Designing a minibinder against a DUF6916 protein

The target is a DUF6916 domain-containing protein from Rhodospirillales, or possibly one domain of it: MIVHGVDLSKLPLLTVEQFEHAVGRTFLLETVPEPVAVRLDSVRRFPKLSVSLREPFTAFFSSASDVQLLEGLYKATLDGDTTLELYLIPIVAPPGRRCYQAVYN

The starting design is an 85-residue minibinder: MRRLRRGRYEFEIKRDEDEGVWYATRRDLDDDELEVVAQYAVDEDGPQVMANEHLGSAAAELELDDESDENGAEILEEIIDRRFQ

Predicted starting complex, target first:
């Protein structure tokens, strides 16, 4: 996707539309001792309030159950190429899974 | 509308009737910085809460069993009370 000589496919995931296109994909979080993979399961939009700069949204992620990520800021890579930061908050999950949310206001 | 004072912060909880959403703002009384810190709405999937890093963990601890728009102010106040005194 190219706009005025800029390849939008190389920009960080900043918009809800970009996150929505990534649903089903796996993000690799830079963690110790080894990276952790989380899958982007869904995106939920909230109405834009007059005091907000953009339409808010929440991205929901899941991982395997054998490691629980702590709340915090993680550097993540999508497709080995796109890098972004995710602030993940653990949320309630079904047995056998670990789930998280990232909120963009 | 509810207005809450918690130390150096003032929170307001309001309903945006046009959007059908409850929301909470936090104002830092020391520098007058204002931000939206949480929203509550009921949609086809049931009650939903969105909260930023200031309230996210408190929001995640809350179980939203009942589907009711009328509970929005109480839910947002409970979330605030879990993190700020």
């Amino acid at each position: 996707m190219i706009v005025h000589g800029v390849d939008l496919s190389k920009l960080p995931l900043l918009t809800v539309e970009q996150f929505e296109h990534a649903v089903g994909r796996t993000f690799l979080l830079e963690t110790v001792p080894e990276p952790v993979a989380v899958r982007l399961d869904s995106v939920r939009r909230f109405p834009k309030l007059s005091v907000s700069l953009r339409e808010p949204f929440t991205a929901f992620f899941s991982s395997a159950s054998d490691v629980q990520l702590l709340e915090g800021l993680y550097k993540a890579t999508l497709d080995g190429d796109t890098t972004l930061e995710l602030y993940l908050i653990p949320i309630v999950a079904p047995p056998g899974r670990r789930c998280y949310q990232a909120v963009y206001n | 509308m509810r207005r809450l004072r918690r130390g150096r912060y003032e929170f307001e909880i309001k309903r945006d009737e046009d959007e059908g959403v409850w929301y909470a703002t936090r104002r830092d009384l020391d520098d007058d910085e204002l931000e939206v810190v949480a929203q509550y709405a009921v949609d086809e999937d049931g009650p939903q809460v969105m909260a930023n890093e200031h309230l996210g963990s408190a929001a995640a601890e809350l179980e939203l069993d009942d589907e009711s728009d009328e509970n929005g102010a109480e839910i947002l106040e409970e979330i605030i009370d879990r993190r700020f005194q």

At one end of the site, a target loop presents F46, P47 and L49 to the binder's strands, while target R44 forms salt bridges with binder D43 and D45. The site continues across target V103 and N105 to Y87 and E71. All structures and outcomes here come from a computational model, so they are plausible but untested. Each variant is built on, and compared with, the best design so far, called the template.

1. What happens when Q48->M, M50->V and A51->F alter the binder's fifth strand together? Prediction: The variant underperforms in silico. In the template, Q48 rests against target R44 and F46, M50 against target F46, P56, F57 and V103, and A51 grazes target I89 and V103. The variant cannot be placed reliably, and no single mutation can be blamed.

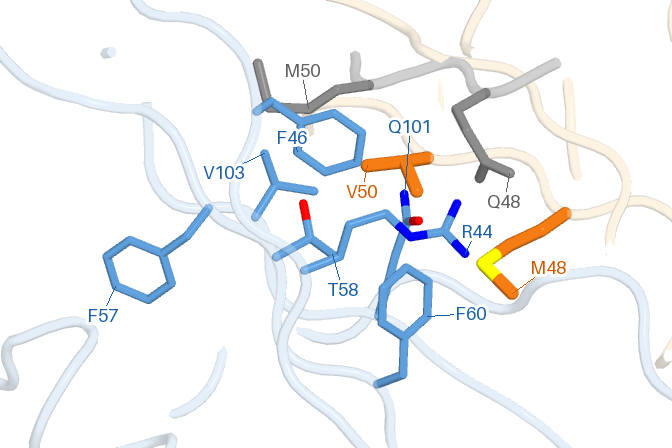
Binder M50->V and Q48->M, with old side chains in gray, new ones in orange, and target residues including R44, F46 and V103 in blue. The close-ups each come from a single predicted structure, whose polar contacts are dashed; some don't hold up in repeat predictions, and the text doesn't count them.

2. How does V21->F, in the third strand, fare? Prediction: It is disfavored by the calculation. Valine sits against target P47, whereas phenylalanine leaves the binding mode uncertain. The ring may be too bulky beside this loop.

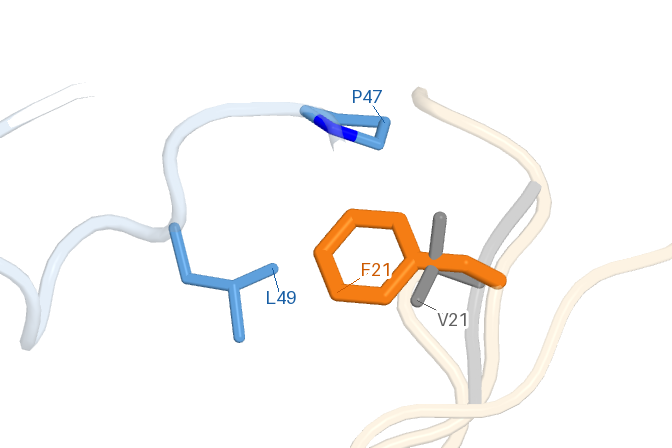
Binder V21->F, overlaid on the template's pose, with target P47 and L49.

3. What does M50->S do by itself? Prediction: The calculation disfavors it. Methionine reaches a hydrophobic patch that includes target F46 and V103, and with serine no dependable complex emerges. A short, polar side chain probably cannot cover that surface.

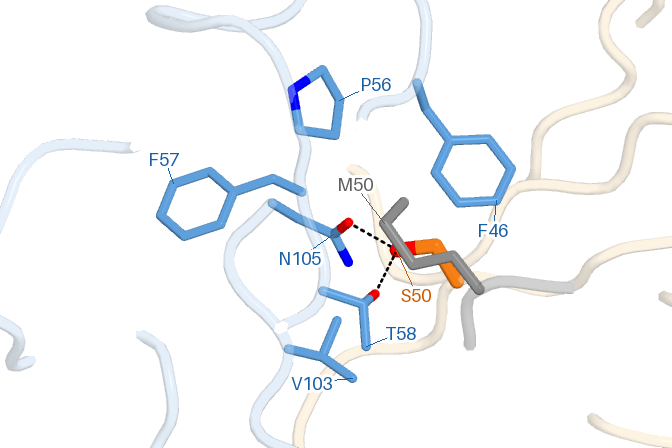
Binder M50->S with target F46, P56, F57 and V103.

4. What about combining Q39->W, N52->H and S57->K? Prediction: Together they underperform in silico. Binder Q39, in the fourth strand, lies against target F46 and L49; loop residue N52 skims target V103 and N105; and S57, in the first helix, hydrogen-bonds to target E71. The variant's placement is too uncertain to show which change matters.

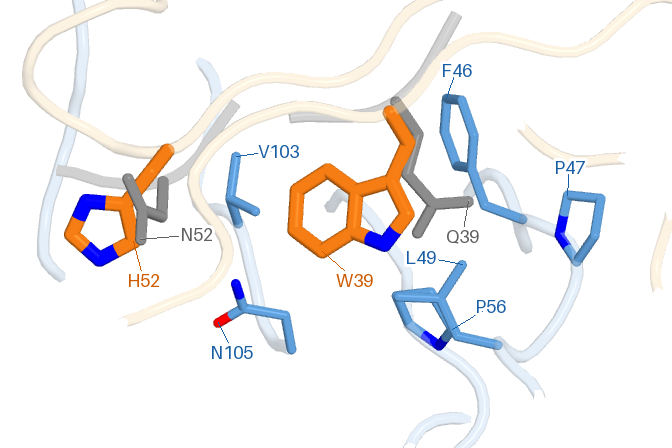
Binder Q39->W and N52->H with target F46, L49, V103 and N105.

5. What follows from G56->W, in the loop before the first helix? Prediction: This variant is disfavored by the calculation. Glycine only brushes target I89, and tryptophan yields no trustworthy arrangement. The loop may need glycine's small size or backbone freedom.

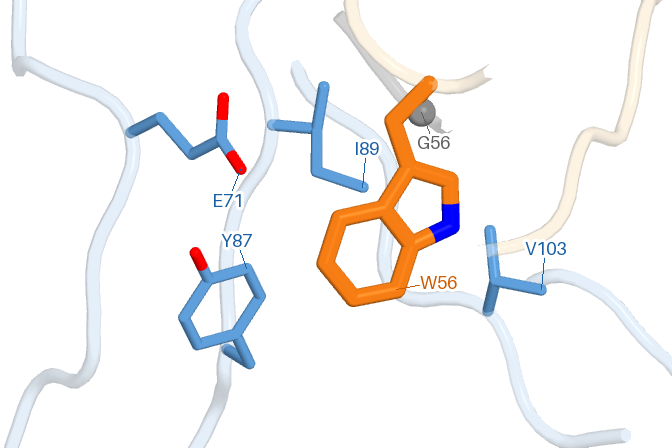
Binder G56->W with target E71, Y87, I89 and V103.

6. How does M50->Q compare with the template? Prediction: Glutamine underperforms in silico. Methionine's packing around target F46 and V103 gives way to an unsettled complex. Since the two side chains are similar in length, hydrophobic character probably matters here.

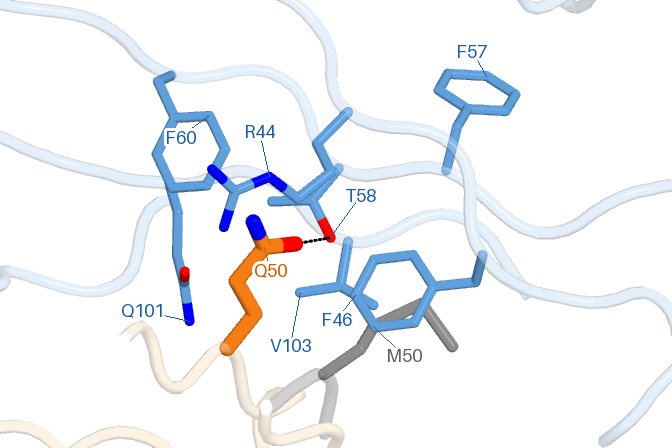
Binder M50->Q with target residues including F46, F57 and V103.

7. What is the effect of A41->I, in the fourth strand? Prediction: It outperforms the template in silico and is carried forward. Alanine has no lasting contact, while isoleucine reaches target F46 and P47, plausibly burying more nonpolar surface. Binder Q39 also gains a hydrogen bond to the backbone of target P47, and binder M50 meets target N105, though binder S57 loses its bond to target E71.

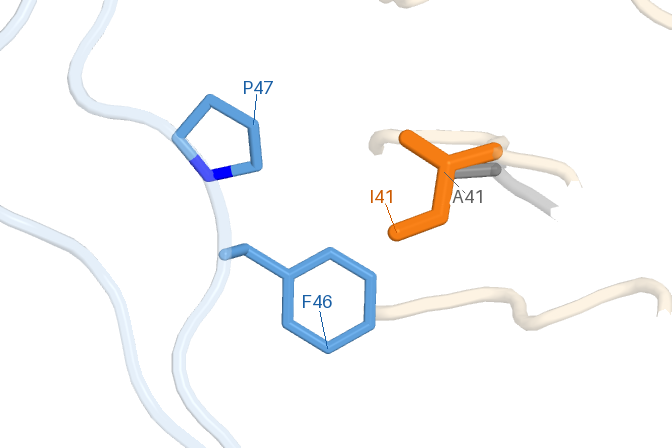
Binder A41->I with target F46 and P47.

8. Where do Q39->E, D43->N and M50->Y lead? Prediction: The calculation strongly disfavors them, and cannot settle on a bound arrangement. Glutamate lacks the amide that binder Q39 offers to the backbone of target P47, asparagine lacks the charge that pairs loop residue D43 with target R44, and tyrosine is bulkier than the methionine against target F46 and V103. Any of these could contribute.

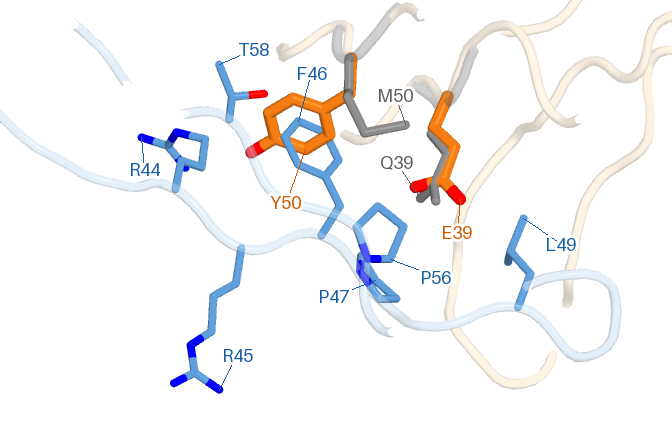
Binder M50->Y and Q39->E, overlaid on the template's pose, with target R44, F46, P47 and L49.

9. What comes of R15->Y in the second strand, L62->V in a loop and D69->L in the second helix? Prediction: The trio underperforms in silico. None of these positions holds a steady contact with the target before or after, so the contacts do not explain the result.

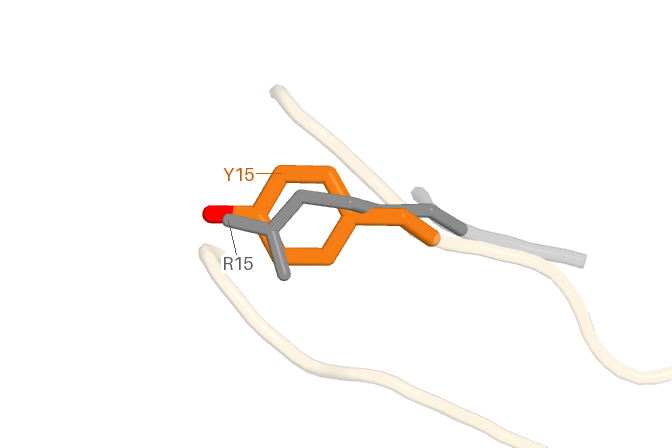
Binder R15->Y, with no target residue near enough to draw.

10. What if E19->K reverses a charge in a binder loop? Prediction: The reversal is disfavored by the calculation. Lysine keeps glutamate's contact with target P47 and adds a hydrogen bond to the backbone of target K48. However, binder Q48 loses a hydrogen bond to target R44 and binder M50 leaves target N105, losses that may outweigh the gain.

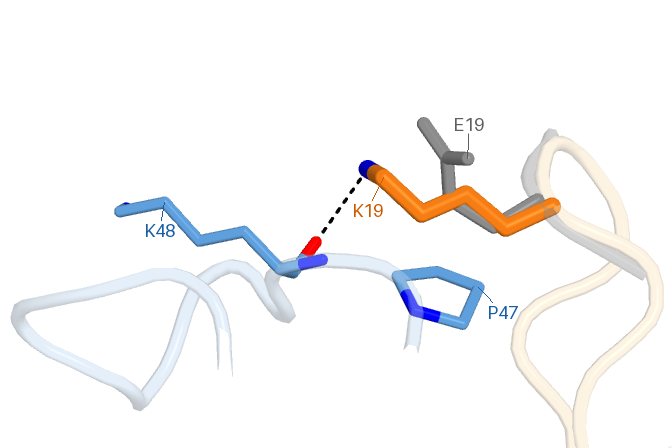
Binder E19->K with target P47 and K48.

11. What if E53->K reverses a charge in another loop? Prediction: It outperforms the template in silico by a wide margin and replaces it. Both side chains lie against target Y87. Elsewhere, binder V21 gains contact with target L49, while binder Q39 parts from target F46. These shifts hardly explain so large an effect. A positive charge may suit nearby target E71, although no salt bridge appears.

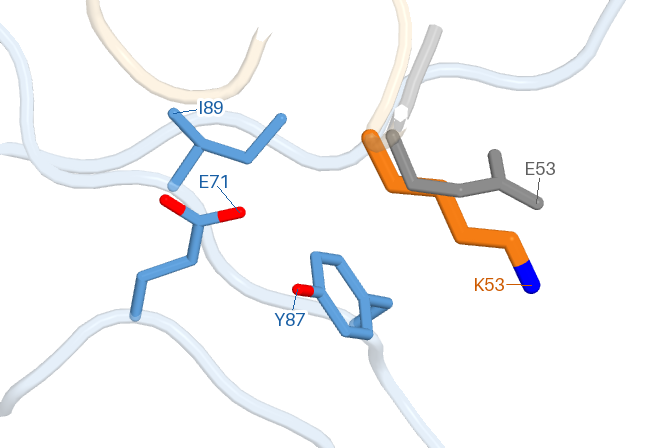
Binder E53->K with target E71, Y87 and I89.

12. How do E19->Q, I41->W and R83->K fare together? Prediction: The set is favored by the calculation, and all three enter the template. Binder position 19 goes from grazing target K48 and S50 to resting on L49. Tryptophan covers target F46 and P47, as isoleucine does, while binder position 83, in the second helix, stays out of contact. Binder Q39 regains target F46, and binder S57 forms a backbone hydrogen bond with target E71. Meanwhile, binder D45 loses its salt bridge to target R44, and binder Q48 leaves target R44 and F46. Closer packing around the target loop may be responsible, but no mutation is tested alone.

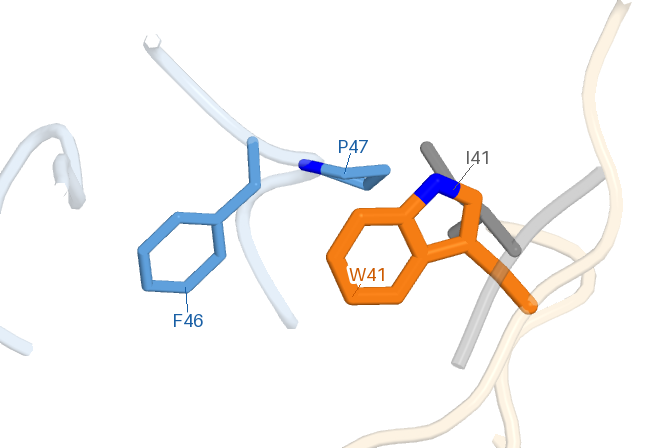
Binder I41->W with target F46 and P47.

13. What results from L4->F, Q19->K and D31->T? Prediction: The variant is about level in silico, so the template stays. Lysine leans on target L49 just as glutamine does, suggesting that the carbon portion of either can serve. Binder positions 4, in the first strand, and 31, in a loop, make no consistent contact either way.

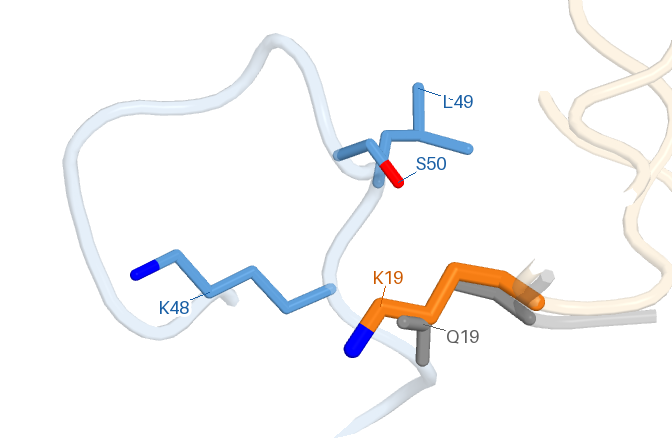
Binder Q19->K with target K48, L49 and S50.

14. What does A51->L do in the fifth strand? Prediction: It underperforms sharply in silico. Alanine lightly touches target I89, Q101 and V103, whereas leucine brushes only V103. Hydrogen bonds from binder N52 to target N105 and from binder S57 to target E71 disappear, suggesting that the added bulk displaces the neighboring segment.

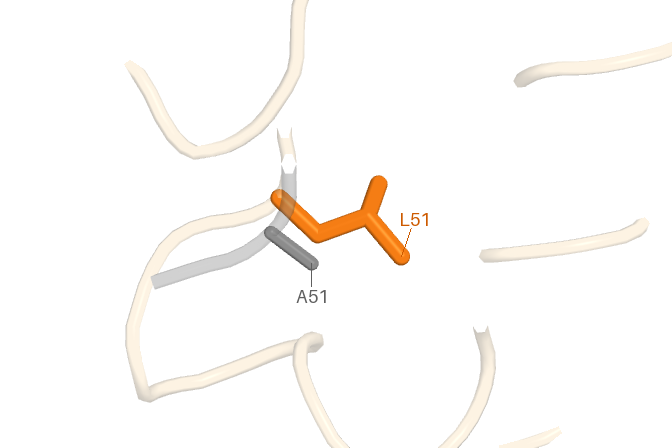
Binder A51->L, with no target residue close enough to show.

15. How does the design respond to K53->I? Prediction: Isoleucine is heavily disfavored by the calculation. It still meets target Y87, but binder N52 loses both its packing on target V103 and its hydrogen bond to target N105. Since glutamate, lysine and isoleucine all touch the tyrosine, lysine's advantage probably lies in its charge or reach.

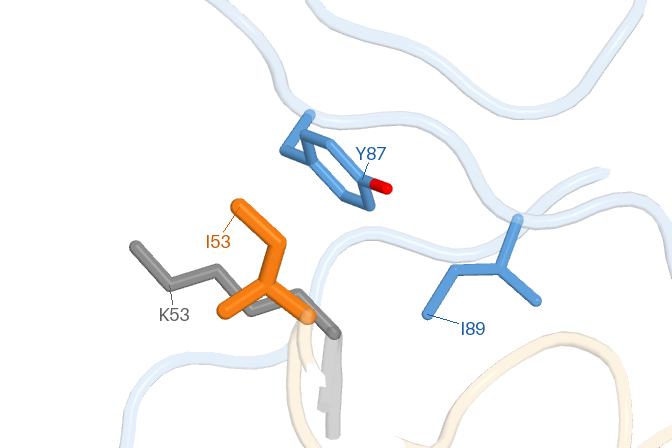
Binder K53->I with target Y87 and I89.

16. What happens when G56->A adds a methyl group to this loop? Prediction: The variant greatly underperforms in silico. Glycine skims target E71 and I89, and alanine settles against I89, but binder N52 and S57 lose hydrogen bonds to target N105 and E71, respectively. As with tryptophan, a side chain here may disturb the loop's fit.

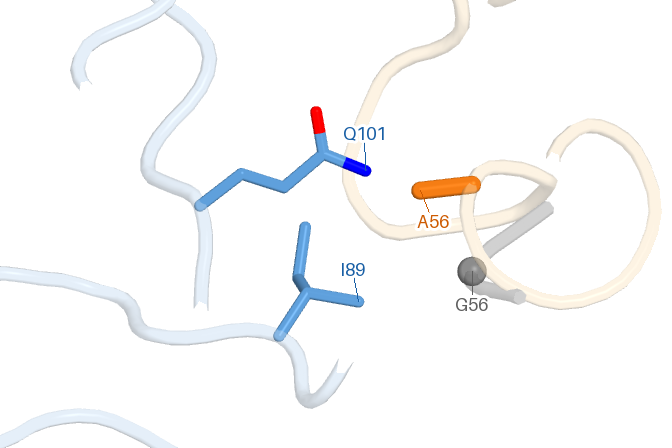
Binder G56->A, with the template overlaid on the variant's pose, beside target I89 and Q101.

The best design overall is variant 12, which differs from the start by E19->Q, A41->W, E53->K and R83->K. It far outperforms the starting design in silico, and its interface is predicted with confidence.

Its sequence is: MRRLRRGRYEFEIKRDEDQGVWYATRRDLDDDELEVVAQYWVDEDGPQVMANKHLGSAAAELELDDESDENGAEILEEIIDRKFQ

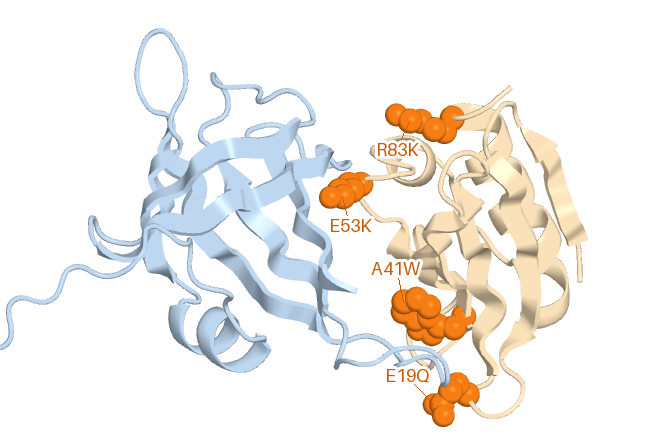
The final complex, with the target in pale blue, the binder in pale orange and side chains that differ from the start as orange spheres.

Against this target, the predictions favor a binder that wraps the loop bearing F46, P47 and L49. Binder Q19, V21, Y23, V36 and Q39 supply packing, along with a large hydrophobic residue at position 41. Hydrogen bonds run from binder D16 to target S50 and from binder Q39 to the backbone of target P47.

Across the rest of the site, they favor methionine at binder position 50, against target F46, V103 and N105, and lysine at position 53, against target Y87. They also favor preserving the hydrogen bonds from binder V36 and N52 to target N105, and from binder S57 to target E71. In the binder, they argue against polar replacements for M50, phenylalanine at 21, and added bulk at A51 or G56, where even a new contact can cost the neighbors their hydrogen bonds.